# Lecture Notes: Antibody Mutations Against Lipoprotein LpqN

The target is lipoprotein LpqN from Mycobacteriaceae.

Target sequence: MDDPKAPAVKIPVPAGWSTVDKDKLPDYAFEALVYGAPEFAADPPNVVALWSKLSGQVDPRKILELAPGELRNLPNYVPTNAGEAGTLGGHPSYTLGGTFVRGGATRSIAQTTIEVPAPDGLYVLQLNFDGPVAASQVLAAATDEIDRGTTITDPSSS

Starting antibody, heavy chain then light chain, each numbered sequentially: VH: QVQLQESGPGLVKPSETLSLTCTVSGGSVIRLIWSWIRQPPGKGLEWIGYINDFESTDYNPSLKSRVTISVDTSKKQFSLKLSSVTAADTAVYYCARLKLDVALLPFYIWGQGTMVTVSS VL: QSALTQPASVSGSPGQSITISCTGTSSDNIFFNYISWYQQHPGKAPKFMIYDNSERPSGVSNRFSGSKSGNTASLTISGLQAEDEADYYCSSPAARTRLAFGGGTKLTVL

Modelled complex:
Amino acid sequence: MDDPKAPAVKIPVPAGWSTVDKDKLPDYAFEALVYGAPEFAADPPNVVALWSKLSGQVDPRKILELAPGELRNLPNYVPTNAGEAGTLGGHPSYTLGGTFVRGGATRSIAQTTIEVPAPDGLYVLQLNFDGPVAASQVLAAATDEIDRGTTITDPSSS
Amino acid sequence: QVQLQESGPGLVKPSETLSLTCTVSGGSVIRLIWSWIRQPPGKGLEWIGYINDFESTDYNPSLKSRVTISVDTSKKQFSLKLSSVTAADTAVYYCARLKLDVALLPFYIWGQGTMVTVSS
Amino acid sequence: QSALTQPASVSGSPGQSITISCTGTSSDNIFFNYISWYQQHPGKAPKFMIYDNSERPSGVSNRFSGSKSGNTASLTISGLQAEDEADYYCSSPAARTRLAFGGGTKLTVL
Repeated sequence: MDDPKAPAVKIPVPAGWSTVDKDKLPDYAFEALVYGAPEFAADPPNVVALWSKLSGQVDPRKILELAPGELRNLPNYVPTNAGEAGTLGGHPSYTLGGTFVRGGATRSIAQTTIEVPAPDGLYVLQLNFDGPVAASQVLAAATDEIDRGTTITDPSSS
Repeated sequence: QVQLQESGPGLVKPSETLSLTCTVSGGSVIRLIWSWIRQPPGKGLEWIGYINDFESTDYNPSLKSRVTISVDTSKKQFSLKLSSVTAADTAVYYCARLKLDVALLPFYIWGQGTMVTVSS
Repeated sequence: QSALTQPASVSGSPGQSITISCTGTSSDNIFFNYISWYQQHPGKAPKFMIYDNSERPSGVSNRFSGSKSGNTASLTISGLQAEDEADYYCSSPAARTRLAFGGGTKLTVL
């Protein structure tokens, strides 16, 4: 099942959140969480954890420098912060967040991007936090708890 | 700008293998989904299958036994092989890209299409 | 989830508004609950008109609008023009990244 060369990631599940069945995840996603409050039932706040694998020569610093562009290029994106370099699970990371417009409605979004080297290439972990702007405080709390509590286990040498 | 271009033989004999390549220029290098779609003359669009950068695939159940999709991410190319073709496989074949971005927005970019005729 | 149902044809006069429906779009999965719409003129590749239920790509006229309510997605074309005469397809993910297409709707401008 798991690639023994791929990093293992454990993501905490905050109170009020639940996991999505693995067979219902979008491609590249290995975990997703949804917030179960009735007031958001039609548009649940969500967290999606995505793996990407880079197979070529890629400067790791360029990845974290360029990754925020996915948020900054969203329609009518307005940053709520300037973005911040850091670490997650012992690896270099970059976190940013803001709001954007989709279907005439304002949404809250945040992304943490983490670089994880492995024997078969460079993996990029992205934690995407998305929901209606009315859920921004719930999302901010989940972002903080998940960014601090996520652990990454380096892959086995072979 | 991302552009996709199909290439391959326009004529294939019955019982042989249809083989097409899609070359991609420009665009992002992460979370890409590469799809093949076809349209028989006068008919609707039919999804054939996809492959991602991890080479994970999924195929239309009606075609699954005859379809192989592969990718070479370093060359930005992906291919379709459809074995044991018949006249029913005559169609315009499109390659397409679906990007799953941070908001999981579906975003399809289509190639120009190439006509493949199955005839002796 | 699998079949998307569209009317086989719709028609309208220049200047009018018409709506094309796509039924069967419901999903219990929030990650696959989005619809795209394509316009196809004869002999041409499909042109991407609407994604994410209601978003227009750059270069697409605001005469084209999309919406989704329950199991039904709708493409509305206002200010109908002769060049709008084409086939229109809806599409959605059926599971993970598997695509489903509607059977197509032929729009005739009278």

Every structure and every binding effect described here is computed; none has been measured.

## 1. Heavy L32I

The first candidate changes one residue in CDR-H1 of the starting design, which serves as the parent. Heavy Leu32 gives a backbone hydrogen bond to target Tyr28, in a loop. L32I is worth a look, because it is predicted to leave binding to the target about where it was. The parent stays.

Ile32 keeps the same backbone hydrogen bond. Leucine and isoleucine are also equal in size and both nonpolar, which probably explains the small effect in this parent.

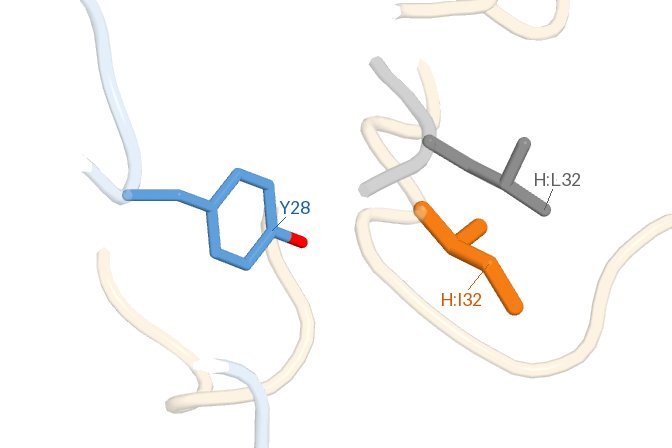
Close-up of heavy L32I with target Tyr28; the old side chain is gray, the new one orange and the target's residues blue. In every panel, a dashed line is a polar contact in that particular model; the text follows the consensus of the predictions, so the two can differ.

## 2. Light Y34D

The next candidate moves to CDR-L1, where light Tyr34 only grazes target Arg102, on a strand. The predicted grip of the Y34D variant on the target neither tightens nor loosens, so the parent is kept.

Asp34 makes no lasting contact with the target, even though its negative charge could in principle suit an arginine. Elsewhere, heavy Tyr50 gains a hydrogen bond to target Asp27. The likely reason for the flat result is that Tyr34 had little contact to lose.

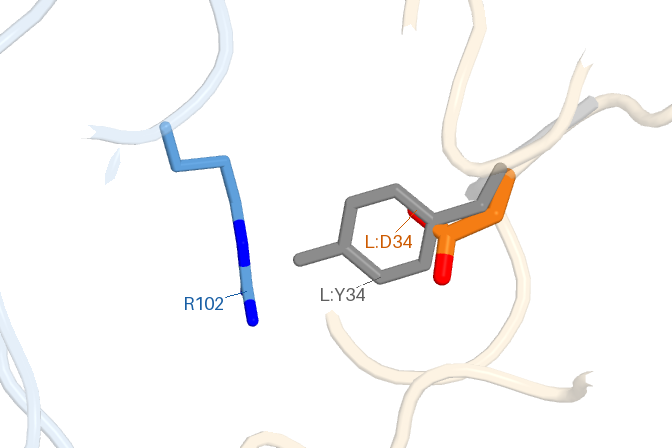
Close-up of light Y34D with target Arg102.

## 3. Heavy R31T

Heavy Arg31, in CDR-H1, is busy in the parent. It lies against target Tyr28 and Leu50, forms a salt bridge with Glu70 on a helix, and hydrogen-bonds to Gln126 on a strand. If the binder is given R31T, it will likely bind the target far worse. The mutation is dropped.

With Thr31, the model no longer places the binder on the target with any confidence, so there are no new contacts to read. Threonine is shorter and uncharged, so it cannot replace the salt bridge to Glu70; that is the probable cause.

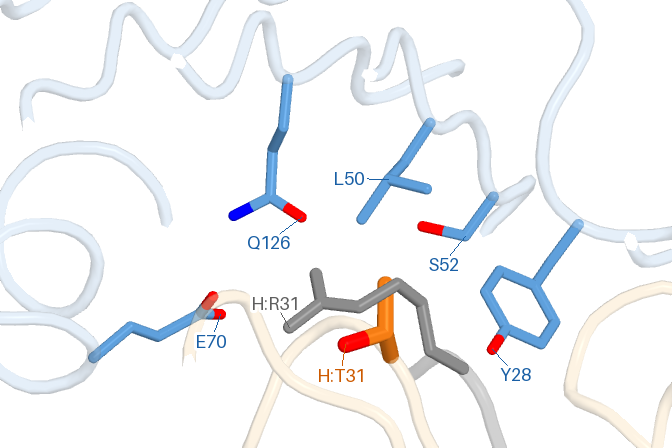
Close-up of heavy R31T with target Tyr28, Leu50, Ser52, Glu70 and Gln126.

## 4. Heavy D53S/V102P and light R96G

Three mutations arrive together. Heavy Asp53, in CDR-H2, lies against target Tyr28 and hydrogen-bonds to it through both backbone and side chain. Heavy Val102, in CDR-H3, touches Glu70, Leu71, Leu74, Ile109 and Asn128, with a backbone hydrogen bond to Asn128. Light Arg96, in CDR-L3, has only slight contact with Asp23, Leu25, Pro26 and Asp27.

The log entry would read: mut=D53S/V102P/R96G vs ref=the parent -> worse, as predicted. The parent stays.

Ser53 now meets target Ser52 and pairs backbone to backbone with Lys53, Pro102 has no lasting contact, and Gly96 grazes Asp27. Heavy Arg31 loses Tyr28 but gains Gln126 as a packing partner, heavy Leu32 loses its backbone hydrogen bond, and heavy Asn52 no longer lies against Tyr28. Heavy Tyr50 and Glu55 gain hydrogen bonds to Asp27 and Ser55. The loss cannot be assigned to any one of the three.

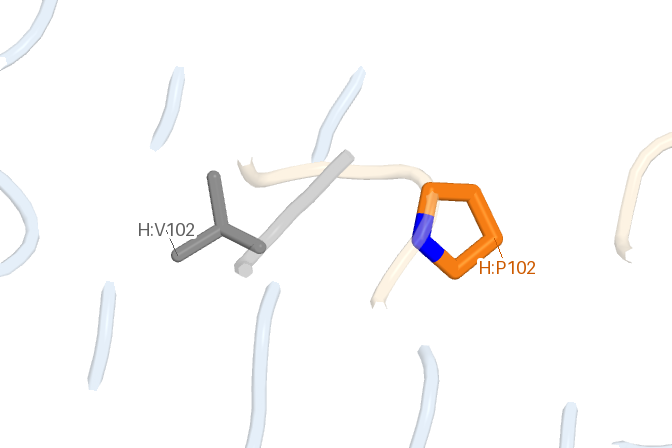
Close-up of heavy V102P, with the old binder laid onto the new pose and no target residue close enough to be drawn.

## 5. Light N29L

Light Asn29, in CDR-L1, sits against target Lys24 at a helix, and its side chain hydrogen-bonds to that residue's backbone. Once N29L is made, the binder is expected to grip the target far more loosely than the parent does. The mutation is not carried forward.

Here too the model cannot settle on a trustworthy placement. Leucine has no polar group in its side chain, so it cannot make the hydrogen bond that asparagine made, which probably contributes.

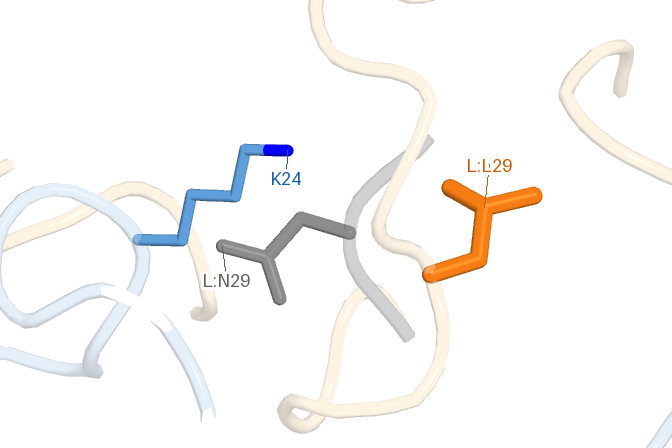
Close-up of light N29L with target Lys24.

## 6. Light S54Y

Light Ser54, in CDR-L2, has no lasting contact with the target. In terms of binding the target, S54Y presumably makes the binder on par with the parent, which is retained.

Tyr54 finds no lasting contact either. Despite the large change in size, this position appears to lie outside the working interface.

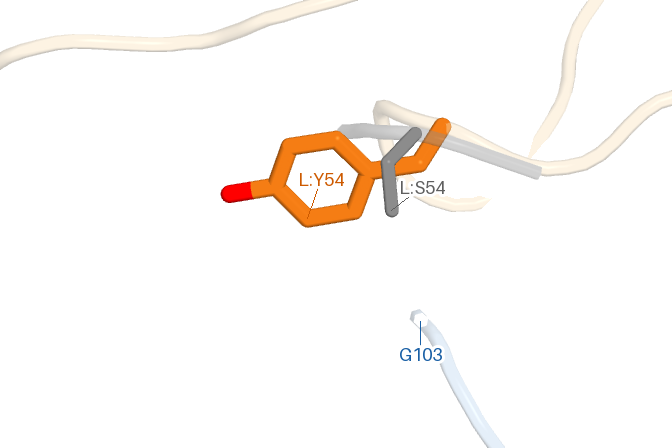
Close-up of light S54Y with target Gly103.

## 7. Heavy I30L

Back in CDR-H1, heavy Ile30 sits against target Ser52 and Leu54, both on a strand. I30L is worth a look, because it is predicted to improve binding to the target. It is carried forward, and the new parent is the starting design plus I30L.

Leu30 keeps both contacts and adds Val124. Heavy Leu100 also comes to rest against Tyr28, while light Asn29 loses its packing against Lys24. The added nonpolar contact with Val124 plausibly helps, since the new side chain is nonpolar too.

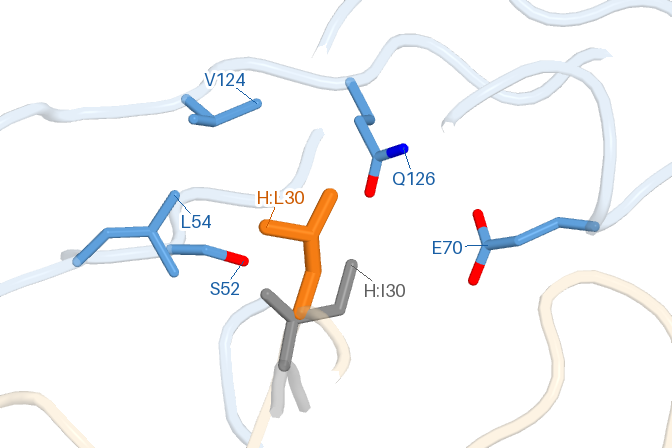
Close-up of heavy I30L with target Ser52, Leu54, Glu70, Val124 and Gln126.

## 8. Heavy F54I/A103D and light D52W

In this parent, heavy Phe54 in CDR-H2 lies against target Trp51, Ser52, Lys53 and Tyr123. Heavy Ala103, in CDR-H3, touches Phe100. Light Asp52, in CDR-L2, holds Arg102 by packing and a salt bridge. All three change at once.

The predicted grip of the F54I/A103D/D52W variant on the target loosens, and the parent stays.

Ile54 merely brushes Lys53. Asp103 keeps Phe100 and forms a new salt bridge with Arg102, while Trp52 still lies against Arg102 but, being uncharged, has no salt bridge. Heavy Leu30 also loses Ser52. One salt bridge has in effect replaced another, so the shrunken contact at position 54 is a plausible factor, though not an isolated one.

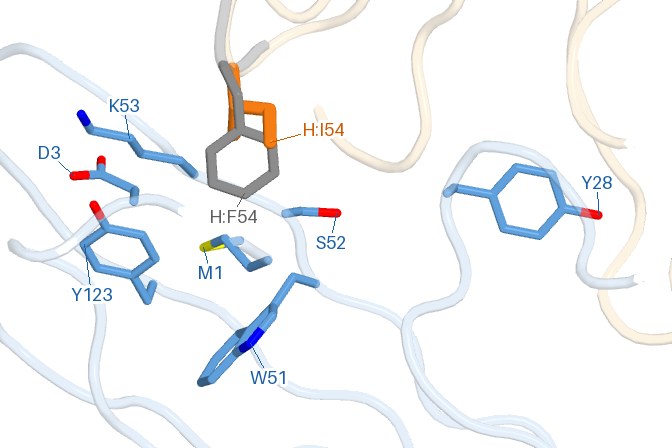
Close-up of heavy F54I with target Met1, Asp3, Tyr28, Trp51, Ser52, Lys53 and Tyr123.

## 9. Heavy D53N/D101T and light N29D

Heavy Asp53 now lies against target Lys53, heavy Asp101 in CDR-H3 grazes Glu70 and Leu74, and light Asn29 hydrogen-bonds through its side chain to the backbone of Lys24. If the binder is given D53N/D101T/N29D, it will likely bind the target worse. None of the three is kept.

Asn53 hydrogen-bonds to the backbone of Lys53, Thr101 has no lasting contact, and Asp29 just grazes Lys24. Heavy Leu30 loses Ser52, and light Phe32 loses Lys24. The missing hydrogen bond at light position 29 may matter, but the mutations came together and their effects cannot be separated.

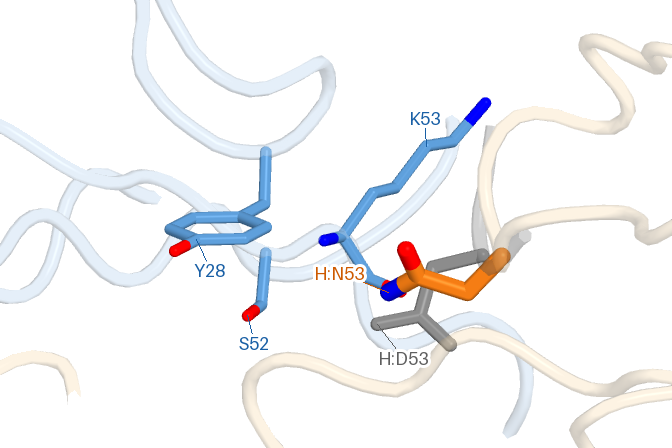
Close-up of heavy D53N with target Tyr28, Ser52 and Lys53.

## 10. Heavy F54L and light F31A/T97F

Heavy Phe54 again starts against target Trp51, Ser52, Lys53 and Tyr123. Light Phe31, in CDR-L1, sits among Val20, Pro26, Ala32 and Val48, a nonpolar group. Light Thr97, in CDR-L3, only skims Asp27.

The log entry would read: mut=F54L/F31A/T97F vs ref=the parent -> far worse, as predicted. The parent stays.

None of the three new side chains has a lasting contact, and the whole binder shifts on the target. Heavy Leu30 loses Ser52, Tyr50 loses Asp27 and Leu100 loses Tyr28. Two aromatic side chains disappear at once, which likely costs nonpolar contact, but the share of each is unknown.

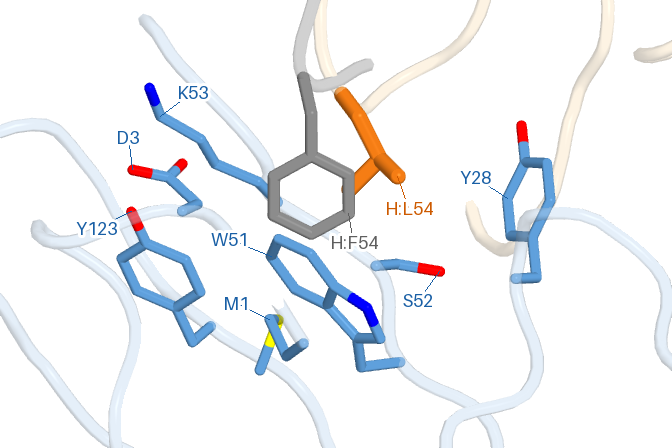
Close-up of heavy F54L with target Met1, Asp3, Tyr28, Trp51, Ser52, Lys53 and Tyr123.

## 11. Heavy L105S

Heavy Leu105, in CDR-H3, makes no lasting contact in the current parent. Once L105S is made, the binder is predicted to grip the target more tightly than the parent does. The mutation is kept, so the parent now carries I30L and L105S.

Ser105 lightly touches target Arg102. Nearby, heavy Leu104 gains Leu74 and light Tyr34 gains Arg102, while heavy Ile33 loses Tyr28 and Tyr50 loses Asp27. A small polar side chain may simply suit the neighborhood of a charged arginine better than a nonpolar one.

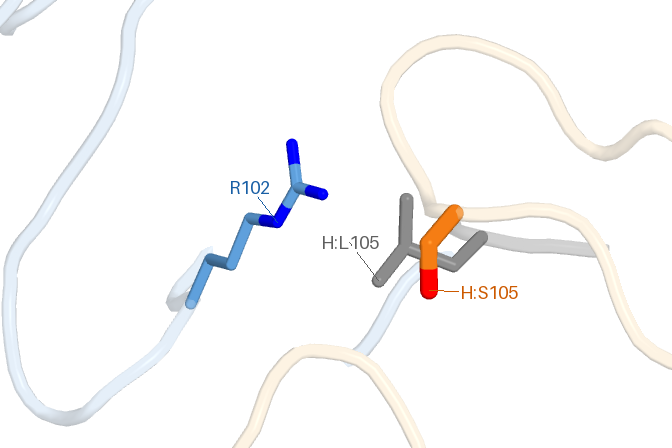
Close-up of heavy L105S with target Arg102.

## 12. Heavy D53Y

Heavy Asp53 lies against target Ser52 and Lys53, and its side chain hydrogen-bonds to the backbone of Lys53. In terms of binding the target, D53Y presumably makes the binder far inferior to the parent, which is retained.

Tyr53 does find contacts: a side-chain hydrogen bond to the backbone of Tyr28, and packing against Trp51 and Ser52. Heavy Phe54 trades Ala6 for Met1, and light Arg96 gains Asp27. New contacts evidently do not guarantee a better prediction. Loss of a negative charge close to Lys53 may be part of the reason.

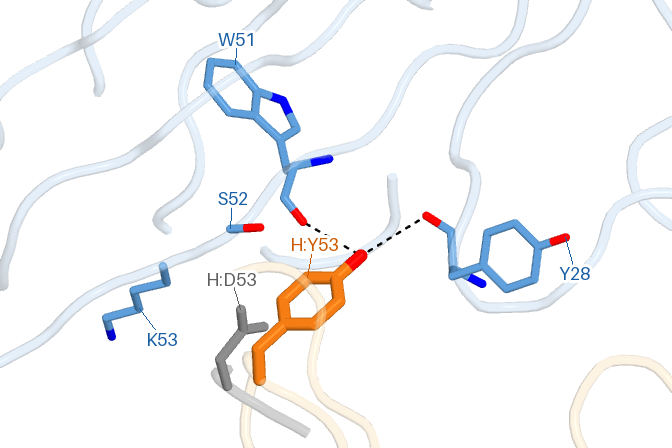
Close-up of heavy D53Y with target Tyr28, Trp51, Ser52 and Lys53.

## 13. Light F31N

This candidate changes light Phe31 alone, which sits against target Val20, Pro26, Ala32 and Val48. F31N is worth a look, because it is predicted to impair binding to the target severely. The parent stays.

Asn31 only skims Lys24, Leu25 and Pro26. Light Asn29 loses its hydrogen bond to the Lys24 backbone, light Ile30 loses Pro44, and heavy Phe54 loses Ala6; heavy Ile33 gains Tyr28. Asparagine is smaller and polar, a likely poor match for these nonpolar neighbors.

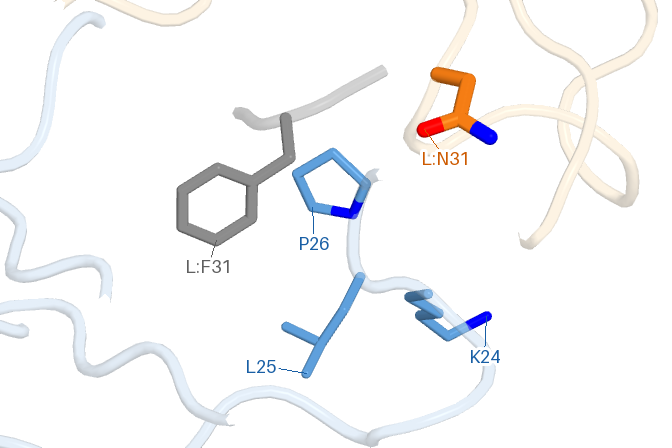
Close-up of light F31N, with the old binder laid onto the new pose, and target Lys24, Leu25 and Pro26.

## 14. Heavy W34Y/S56R/V102P

Three heavy-chain mutations come together. Trp34, in CDR-H1, has no lasting contact; Ser56, in CDR-H2, grazes target Asp3; and Val102 sits against Glu70, Leu71, Ile109 and Asn128.

The predicted grip of the W34Y/S56R/V102P variant on the target tightens. All three are carried forward, joining I30L and L105S in the parent.

Tyr34 still has no lasting contact, Arg56 grazes Asp27, and Pro102 keeps Glu70, Leu71 and Asn128 but not Ile109. Heavy Leu30 gains Leu54, Ile33 gains Tyr28 and Tyr50 gains Asp27, while light Tyr34 loses Arg102. These regained contacts may help, but the gain belongs to the trio; V102P was also part of the losing trio in candidate 4.

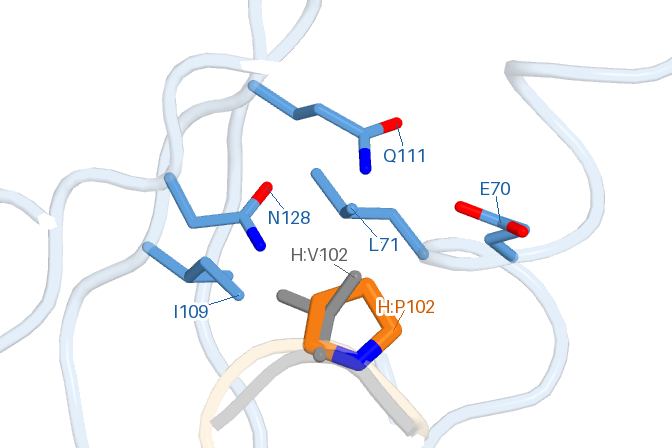
Close-up of heavy V102P with target Glu70, Leu71, Ile109, Gln111 and Asn128.

## 15. Heavy L32I

The mutation from candidate 1 returns in a changed parent, where heavy Leu32 has no lasting contact. If the binder is given L32I, it will likely bind the target worse, and the parent stands.

Ile32 gains a backbone hydrogen bond to target Tyr28, so the contacts do not explain the loss. The same mutation made no real difference in the starting design, a reminder that effects depend on the surrounding sequence.

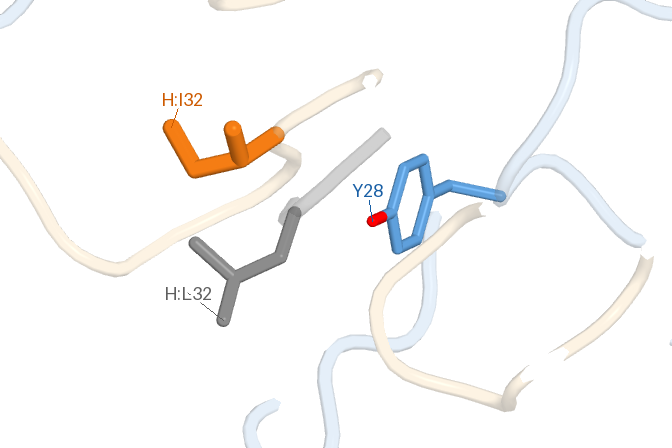
Close-up of heavy L32I with target Tyr28.

## The final design

The overall best is the parent left standing after candidate 15: the starting antibody with heavy I30L, W34Y, S56R, V102P and L105S. It is predicted to bind far better than the starting design.

Final antibody, heavy chain then light chain: VH: QVQLQESGPGLVKPSETLSLTCTVSGGSVLRLIYSWIRQPPGKGLEWIGYINDFERTDYNPSLKSRVTISVDTSKKQFSLKLSSVTAADTAVYYCARLKLDPALSPFYIWGQGTMVTVSS VL: QSALTQPASVSGSPGQSITISCTGTSSDNIFFNYISWYQQHPGKAPKFMIYDNSERPSGVSNRFSGSKSGNTASLTISGLQAEDEADYYCSSPAARTRLAFGGGTKLTVL

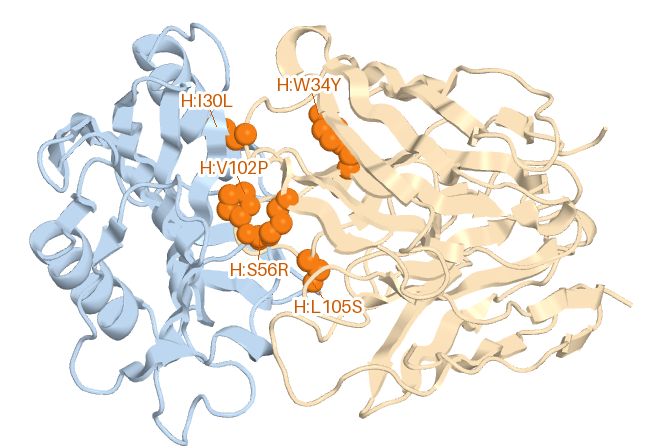
The whole final complex, target pale blue and binder pale orange, with the side chains that differ from the start as orange spheres.

## What this target wants from a binder

The predictions favor a positive charge at heavy position 31, where Arg31 meets target Glu70 and Gln126; threonine alone was predicted far worse. They favor leucine over isoleucine at heavy position 30, beside Leu54 and Val124. At heavy position 53 they favor aspartate near Lys53: tyrosine alone fared far worse, while serine and asparagine fared worse only in company.

On the light chain, Phe31 should stay large and nonpolar among Val20, Pro26, Ala32 and Val48, and Asn29 should keep its side-chain hydrogen bond to the Lys24 backbone. Heavy Phe54 probably needs its aromatic ring against Trp51 and Tyr123, but both replacements came with other mutations. The same caution covers light Asp52, whose salt bridge with Arg102 was removed only in a group.

Serine is favored over leucine at heavy position 105, near Arg102. Proline at heavy position 102 remains unresolved, having appeared in both a losing and a winning trio. Light positions 34 and 54 tolerated the single changes tried in the starting design, whereas heavy position 32 depends on context. What the predictions advise against is removing the charge at heavy 31, putting a nonpolar side chain at light 29 or a polar one at light 31, and counting new contacts as proof of improvement.